User: One lysine on a helix of my target, a Bacillaceae PqqD family protein, meets three aromatic side chains and an aspartate from this antibody Fv.

Target: MFNKKKERNLLELVPLLANHVELQMKDGGKGVLIVQRANWAERFSIRFLKQPSFRTIQMDEYGTYALSQMKNDATVADLANAMSAHFGEDAEPVLPRLTKFIQILESQEWLVWKDE

Starting Fv: VH: EVKLQESGPSLVKPSQTLSLTCSVTGDSVTSNFWSWIRQFPGNRLEYMGFVILLGYPYYNPSLKSRISITRDTSKNQYYLDLNSVTTEDTAVYYCANDFFDYWGQGTTVTVSS VL: DIELTQSPATLSVTPGNSVSISCRASQSLDPSPFDMNLFWYQQKSHESPRLLIKYASTLASGIPSRFSGSGSGTDFTLSINSVETEDLAVYFCQQDHKGLYTFGGGTKLEIK

Backbone model:
Amino acid sequence: MFNKKKERNLLELVPLLANHVELQMKDGGKGVLIVQRANWAERFSIRFLKQPSFRTIQMDEYGTYALSQMKNDATVADLANAMSAHFGEDAEPVLPRLTKFIQILESQEWLVWKDE
Amino acid sequence: EVKLQESGPSLVKPSQTLSLTCSVTGDSVTSNFWSWIRQFPGNRLEYMGFVILLGYPYYNPSLKSRISITRDTSKNQYYLDLNSVTTEDTAVYYCANDFFDYWGQGTTVTVSS
Amino acid sequence: DIELTQSPATLSVTPGNSVSISCRASQSLDPSPFDMNLFWYQQKSHESPRLLIKYASTLASGIPSRFSGSGSGTDFTLSINSVETEDLAVYFCQQDHKGLYTFGGGTKLEIK
């Protein structure tokens, strides 16, 4: 009983890009994440090693589309449905791929949860 | 601090079902992907499948007709069932979390008459 | 399916020297968080595998800095700078493509 509520709760969560992260669209449905360098080691690299103030992360069309659909009140379920509608069979298996992608973004601190 | 521990039989006869349990402590079985991986004699590693946070299993296609991965959230455990085993299923079986930064110790299963 | 071919199968080294282990993919692995990832593991005798490198080049938590990963496309390398005696192990690469994971055959590092 309680376990099914936990599973539904994940689908109801709303993911958002973190404030220091921005998606830039490129040609062909692909994009680039721009991640601002904020920690002391990164700021040292900018100032003394002449590194850029941001990192760029290349995104394929699936990651780009998923990120572009992260709007206010878009749940994980909404993203999965949007991926299936947009890519059809090319998105399959959509749930493991999308939830793994979200976990990667969260582990990097590039993604936050609304209302958390 | 996350710990995984495999348990189950060390000897299984051909044609029977191999059933293993992974007990998870330090994390909830509903908070991660949970995997089964096996290692054959000669060190070759084979990924078997996983269960996602939502409870849905996904399997290596080479095993899909024989494999079942389930979980019990009240016991904080997940399970492997491998049907119709042969001597070629003799391996060390590991449970592991997503991205495989935590592994169990492994349990050796021999398939022999 | 993507096959991973590791070379060499066995490598002998004197402590203090550096080594490189190659992993070649049968198809190009695009650098993307959504689909293509490459990982490296260490397995000491009688132990389970231990994650060393994730995403081709990111050092895992708690791993000594003498380990590093590099590469893209079909060619990836694990490097061990100034090998220590405790580095005696088998090393595996592993890829993730659409949730289908495959492992390389392993490279045994021996200490002279």
């Amino acid at each position: 009983m309680f376990n099914k509520k936990k599973e539904r709760n994940l689908l109801e969560l709303v993911p958002l890009l973190a404030n220091h992260v921005e998606l830039q669209m490129k040609d062909g449905g692909k994009g680039v994440l721009i991640v601002q360098r904020a920690n002391w080691a990164e700021r040292f690299s900018i100032r003394f090693l002449k590194q850029p103030s941001f990192r760029t992360i290349q995104m394929d069309e699936y990651g780009t589309y998923a990120l572009s659909q992260m709007k206010n009140d878009a749940t994980v379920a909404d993203l999965a449905n949007a991926m299936s509608a947009h890519f059809g069979e090319d998105a399959e298996p959509v749930l493991p791929r999308l939830t793994k992608f979200i976990q990667i973004l969260e582990s990097q601190e590039w993604l936050v949860w609304k209302d958390e | 601090e996350v710990k995984l521990q495999e348990s189950g039989p060390s000897l299984v006869k051909p044609s029977q079902t191999l059933s293993l349990t992974c007990s998870v402590t330090g994390d909830s079985v509903t908070s991660n992907f949970w995997s089964w991986i096996r290692q054959f004699p000669g060190n070759r590693l084979e990924y078997m499948g996983f269960v996602i946070l939502l409870g849905y299993p996904y399997y290596n296609p080479s095993l899909k007709s024989r494999i079942s991965i389930t979980r019990d959230t009240s016991k904080n455990q997940y399970y492997l069932d491998l049907n119709s085993v042969t001597t070629e299923d003799t391996a060390v079986y590991y449970c592991a979390n997503d991205f495989f930064d935590y592994w169990g110790q492994g349990t050796t299963v021999t398939v022999s008459s | 399916d993507i096959e991973l071919t590791q070379s060499p199968a066995t490598l002998s080294v004197t402590p203090g020297n550096s080594v490189s282990i190659s992993c070649r993919a049968s198809q190009s692995l695009d650098p993307s968080p959504f689909d293509m990832n490459l990982f490296w593991y260490q397995q000491k005798s009688h132990e389970s595998p231990r994650l060393l490198i994730k995403y081709a080049s990111t050092l895992a938590s708690g791993i000594p800095s003498r380990f590093s990963g590099s590469g893209s496309g079909t060619d990836f390398t694990l490097s061990i700078n100034s090998v220590e005696t405790e580095d005696l192990a088998v090393y595996f690469c592993q890829q993730d493509h659409k949730g289908l994971y495959t492992f390389g055959g392993g490279t045994k590092l021996e200490i002279k």

Advisor: That is target K100, in sequential numbering along each chain. All structures and binding effects here are presumably reasonable guesses from prediction, not measurements. Each round mutates the template, the best design so far.

User: What does heavy-chain S31L with light-chain P33V do?

Advisor: S31 has no steady contact, while P33 rests on target I57, M59 and F101. The pair gives a predicted loss. No reliable pose emerges, so the cause is unclear.

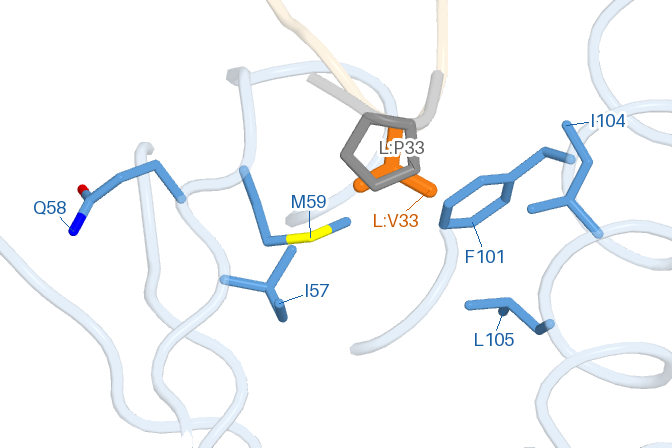
Light-chain P33V near target I57, M59 and F101, with old side chains gray, new ones orange and target residues blue. Throughout, dashed lines are the polar contacts of just the one model drawn; the text counts only contacts that most of the models share.

User: And heavy-chain D98N with light-chain P33L?

Advisor: D98 grazes target Q103, and P33 sits as before. A predicted gain makes this the template. N98 hydrogen-bonds to Q103, and L33 keeps proline's partners while reaching target W110. Better polar pairing, fuller hydrophobic packing or both may help.

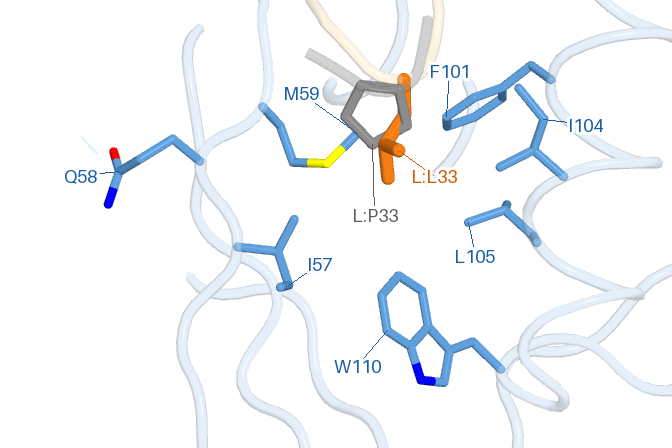
Light-chain P33L near target I57, M59, F101 and W110.

User: What about heavy-chain F33W with light-chain F34V?

Advisor: F33 lies against target P96, T99 and K100. F34 occupies a pocket of target Y62, G63, M83, R97, L98 and F101. The predicted loss is large, with no trustworthy pose. Valine may underfill the pocket, or tryptophan may crowd the helix.

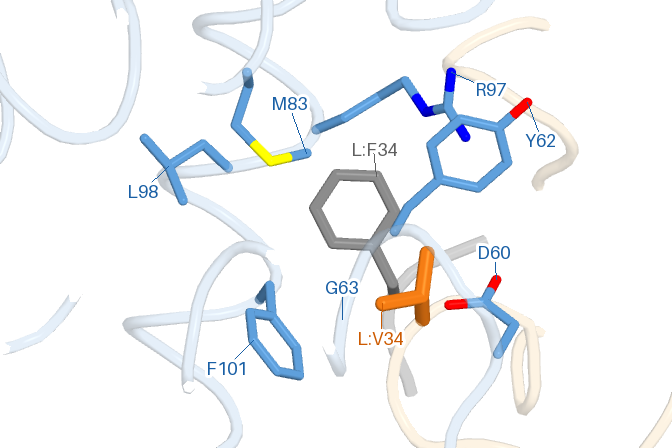
Light-chain F34V among target Y62, M83, R97 and F101.

User: Heavy-chain I52F/L53M?

Advisor: I52 touches target P96, and L53 touches target F2 and L10. This is a predicted gain, and both mutations stay. F52 spans target L95, P96 and T99, while M53 meets target F2, T99 and Q103. Broader coverage of the helix is a plausible reason.

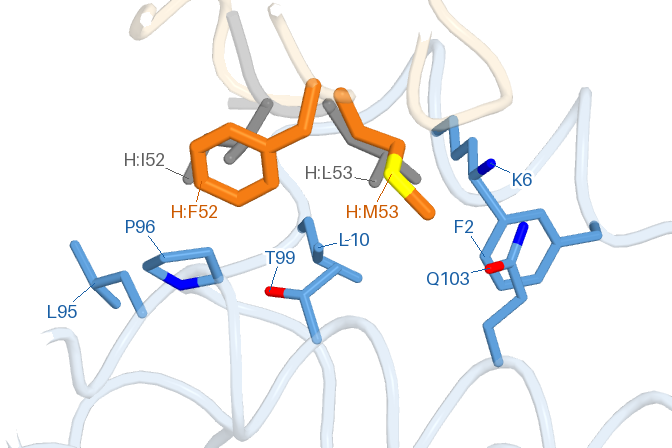
Heavy-chain I52F/L53M near target L95, P96, T99 and Q103.

User: Light-chain K98R/L100P?

Advisor: K98 leans on the like-charged target R97, and L100 has no lasting contact. A large predicted loss follows. The pose is uncertain, but proline could distort the loop, and arginine retains the repulsive charge.

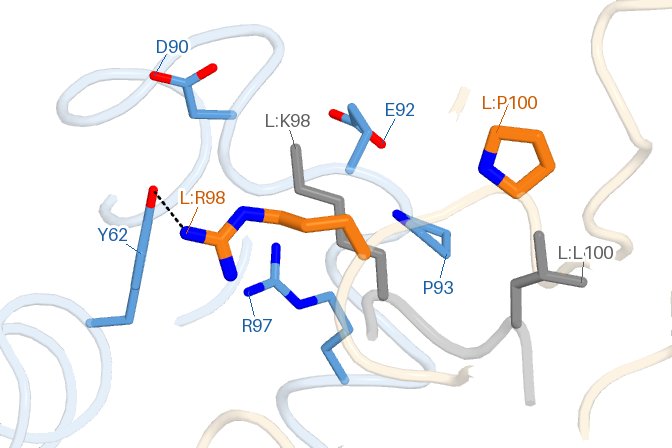
Light-chain K98R/L100P near target E92, P93 and R97.

User: How does heavy-chain F50L/F52H fare?

Advisor: Both rings touch target P96, and F52 also covers target L95 and T99. It comes out as a predicted loss. H52 stays in contact and hydrogen-bonds to T99, but L50 loses P96 and neighboring contacts thin out. The hydrogen bond apparently cannot replace that packing.

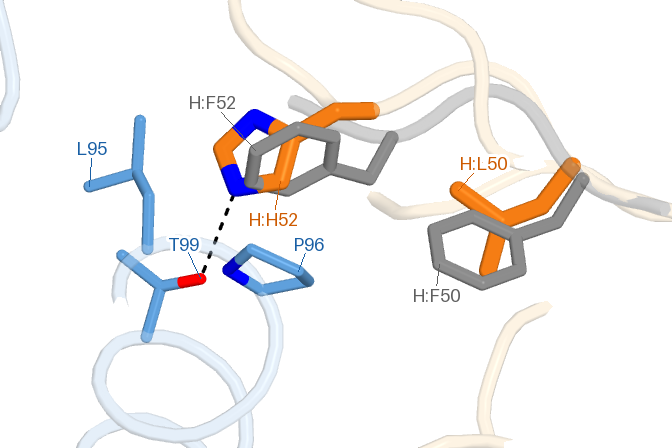
Heavy-chain F50L/F52H beside target L95, P96 and T99.

User: Light-chain F34Y/D96Q?

Advisor: F34 fills its pocket, and D96 forms a salt bridge with target K100. Together they bring a large predicted loss. Without a dependable pose, burying a hydroxyl and removing the salt bridge are both possible causes.

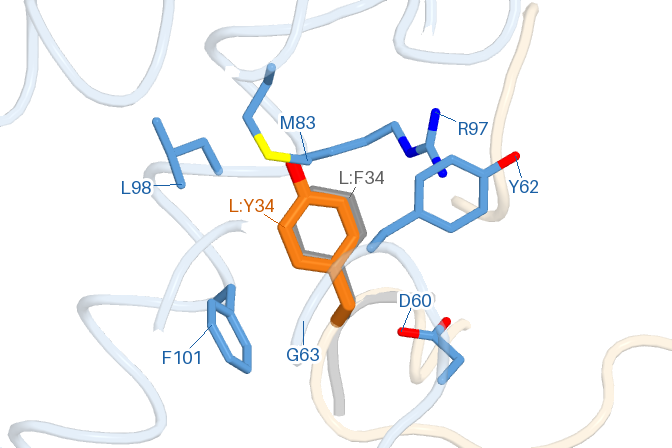
Light-chain F34Y among target Y62, M83, R97 and F101.

User: Heavy-chain M53L with light-chain K98R?

Advisor: M53 contacts target F2, T99 and Q103, and K98 adjoins target R97. The result is a predicted loss. L53 trades those partners for target L10, and R98 still faces a positive charge. Heavy-chain N32 also loses a hydrogen bond to Q103, which may contribute.

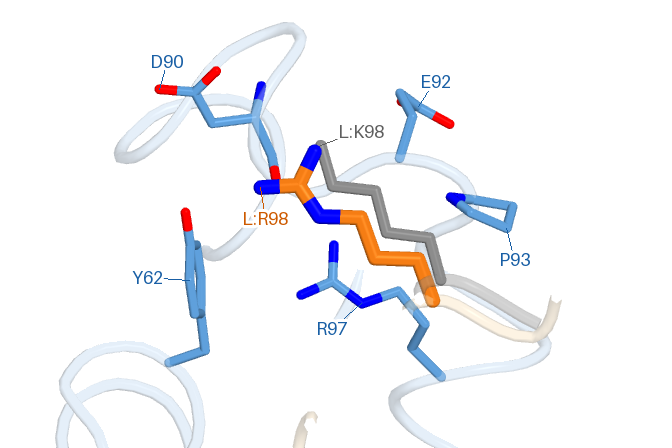
Light-chain K98R near target E92, P93 and R97.

User: Heavy-chain F33I with light-chain F34D?

Advisor: These rings cover the helix around target K100 and fill the pocket, respectively. Replacing them gives a large predicted loss and no credible pose. Burying aspartate among hydrophobic residues is probably costly, though isoleucine may also hurt.

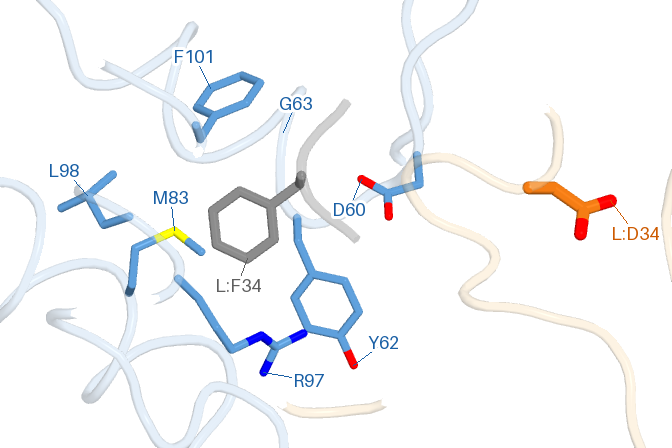
Light-chain F34D, overlaid on the earlier pose, among target Y62, M83 and F101.

User: Heavy-chain L54F/Y58F?

Advisor: L54 touches target L10, L11 and L95, and Y58 lies on target P93 and P96. Here the predicted loss is large. F54 keeps only L11, and F58 merely brushes P93. A bulky ring at 54 or the missing hydroxyl at 58 may unseat the loop.

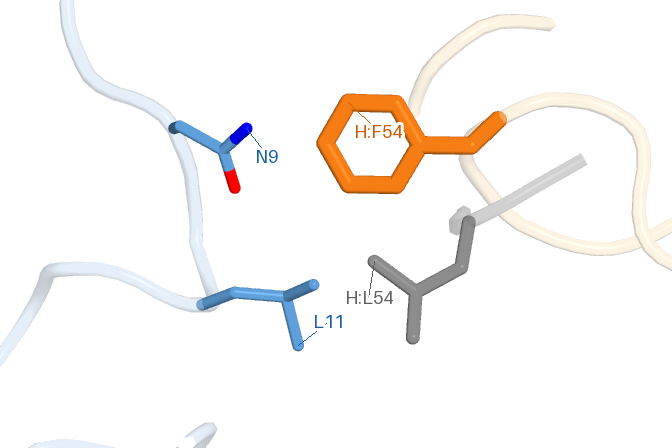
Heavy-chain L54F near target N9 and L11, with the old binder overlaid on the new pose.

User: Heavy-chain F52D/F99T?

Advisor: F52 covers target L95, P96 and T99, while F99 presses against target K100. The pair produces a large predicted loss. The pose shifts, and both replacements scarcely reach the target. Small polar groups presumably cannot stand in for two broad nonpolar surfaces.

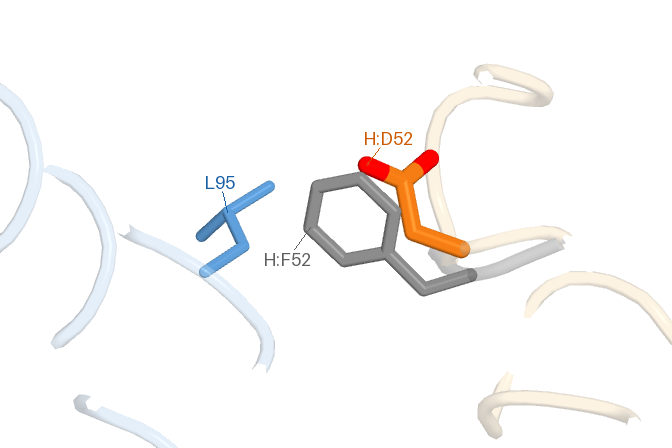
Heavy-chain F52D near target L95, with the old binder overlaid on the new pose.

User: Heavy-chain S31Y with light-chain D35N?

Advisor: S31 now touches target K6, and D35 forms a salt bridge with target R97, close to the like-charged target D60. The outcome is a large predicted loss. Y31 hydrogen-bonds to the backbone of target E7 and R8, and N35 bonds to D60 and R97. Losing the salt bridge and some packing by heavy-chain L54 may outweigh these additions.

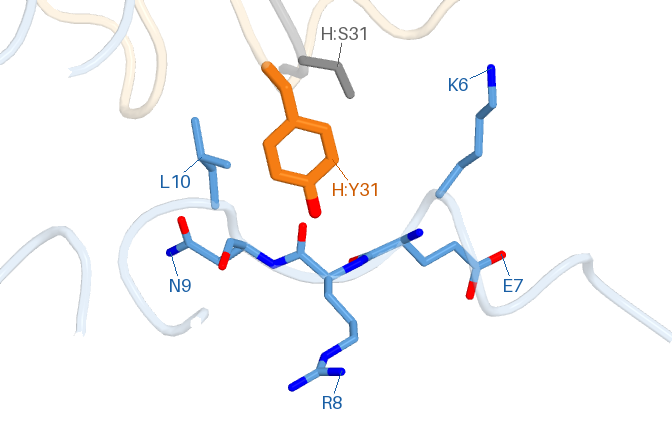
Heavy-chain S31Y near target K6, E7 and R8, with the old binder overlaid on the new pose.

User: Heavy-chain S28W/L54N?

Advisor: S28 has no stable partner, and L54 contacts target L10, L11 and L95. A predicted gain carries both mutations forward. N54 only skims L95, but W28 lies on target E7 and hydrogen-bonds to the target K5 backbone. Heavy-chain D27 gains a salt bridge to K5, and heavy-chain S31 bonds to the target R8 backbone. Gripping this N-terminal loop probably outweighs the lost leucine contacts.

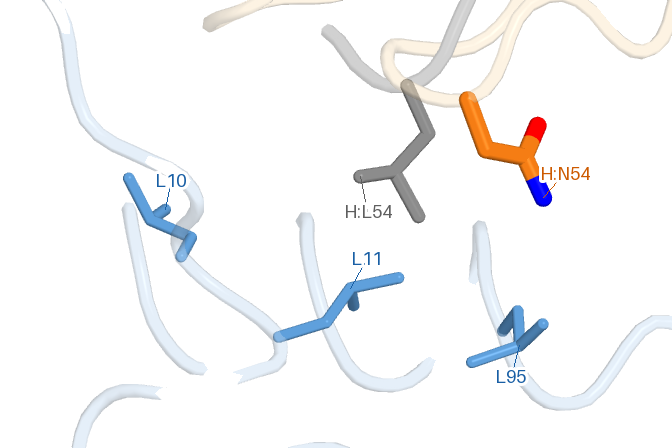
Heavy-chain L54N near target L10, L11 and L95.

User: Heavy-chain M53L with light-chain L33W?

Advisor: M53 currently meets target L10 and T99, and L33 meets target I57, M59, F101 and W110. Predicted binding is about unchanged, so the template stands. L53 moves to target L11, and W33 retains only F101. The contacts don't explain why this costs so little.

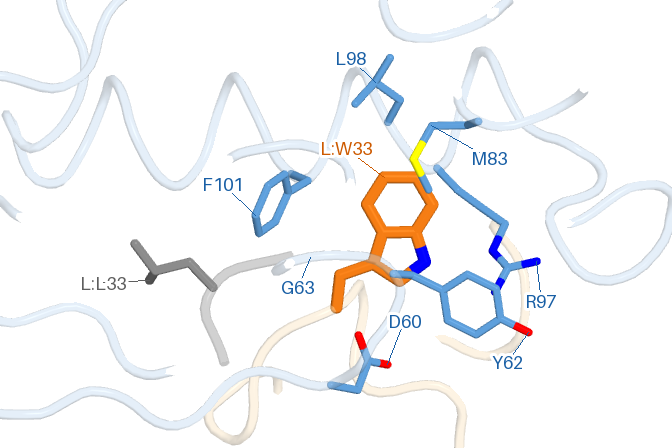
Light-chain L33W near target Y62, R97 and F101, with the old binder overlaid on the new pose.

User: Heavy-chain F50Y/F52I?

Advisor: F50 touches target P96, and F52 now covers target L11, L95, P96 and T99. The prediction is roughly level, and neither mutation is kept. Y50 holds P96, while I52 holds only L95. A ring at 50 and a nonpolar neighbor may suffice.

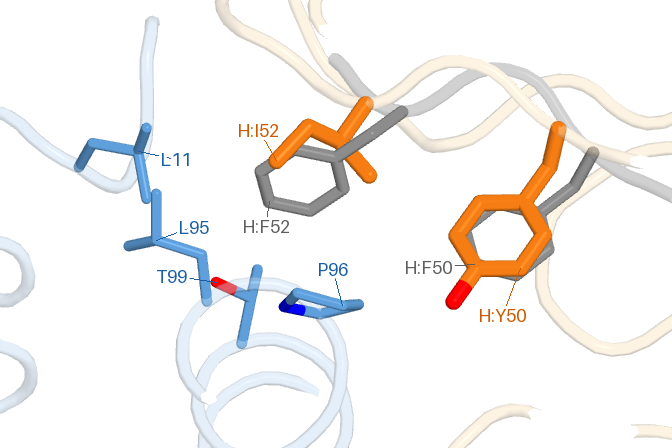
Heavy-chain F50Y/F52I near target L11, L95, P96 and T99.

User: Light-chain F34M/Y101Q?

Advisor: F34 sits in the pocket, and Y101 hydrogen-bonds to target K100. There is no clear predicted change, so the template stays. M34 keeps every pocket contact except target G63, while Q101 hardly reaches K100. Flexible, nonpolar methionine seems able to replace the ring, and that hydrogen bond looks dispensable.

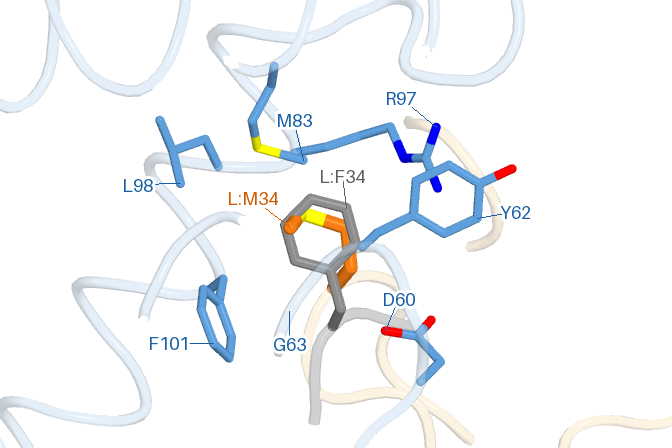
Light-chain F34M among target Y62, M83, R97 and F101.

User: Heavy-chain M53L with light-chain G99T?

Advisor: M53 touches target L10 and T99, while G99 makes no regular contact. This yields a predicted gain and a new template. L53 settles on target L11, and the new threonine meets target P96. Since M53L also appears in rounds without a gain, the threonine's packing is the likelier contributor, though it is never tested alone.

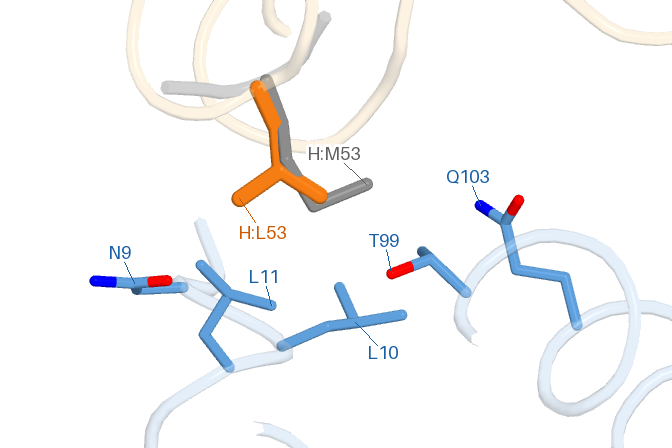
Heavy-chain M53L near target L10, L11 and T99.

User: Which design is best overall, and what does this target want?

Advisor: That latest template, with a large predicted gain over the start and a confidently modelled interface. It carries heavy-chain S28W/I52F/L54N/D98N and light-chain P33L/G99T.

Final Fv: VH: EVKLQESGPSLVKPSQTLSLTCSVTGDWVTSNFWSWIRQFPGNRLEYMGFVFLNGYPYYNPSLKSRISITRDTSKNQYYLDLNSVTTEDTAVYYCANNFFDYWGQGTTVTVSS VL: DIELTQSPATLSVTPGNSVSISCRASQSLDPSLFDMNLFWYQQKSHESPRLLIKYASTLASGIPSRFSGSGSGTDFTLSINSVETEDLAVYFCQQDHKTLYTFGGGTKLEIK

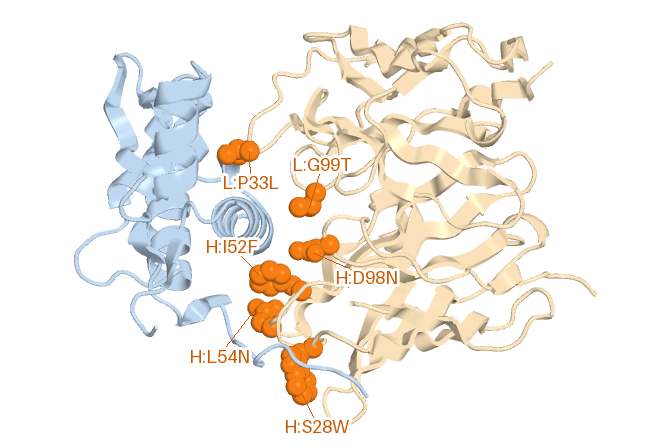
The final complex, with the target pale blue, the binder pale orange and changed side chains as orange spheres.

Although mutations are only tested in pairs, the predictions favor a large nonpolar side chain, phenylalanine or methionine, at light-chain 34, with leucine at light-chain 33. Along the target helix from L95 to I104, they favor rings at heavy-chain 33, 50, 58 and 99, a hydrophobic residue at heavy-chain 52 and threonine at light-chain 99.

Light-chain D35 and D96 supply negative charges for target R97 and K100, and heavy-chain N98 hydrogen-bonds to target Q103. Heavy-chain D27, W28 and a small S31 hold the target's N-terminal loop.

The predictions argue against small or polar residues in the pocket, stripping rings from the helix, neutralizing either of those light-chain aspartates, and adding bulk at heavy-chain 31 or 54. New hydrogen bonds alone do not ensure a predicted gain when packing or a salt bridge is lost.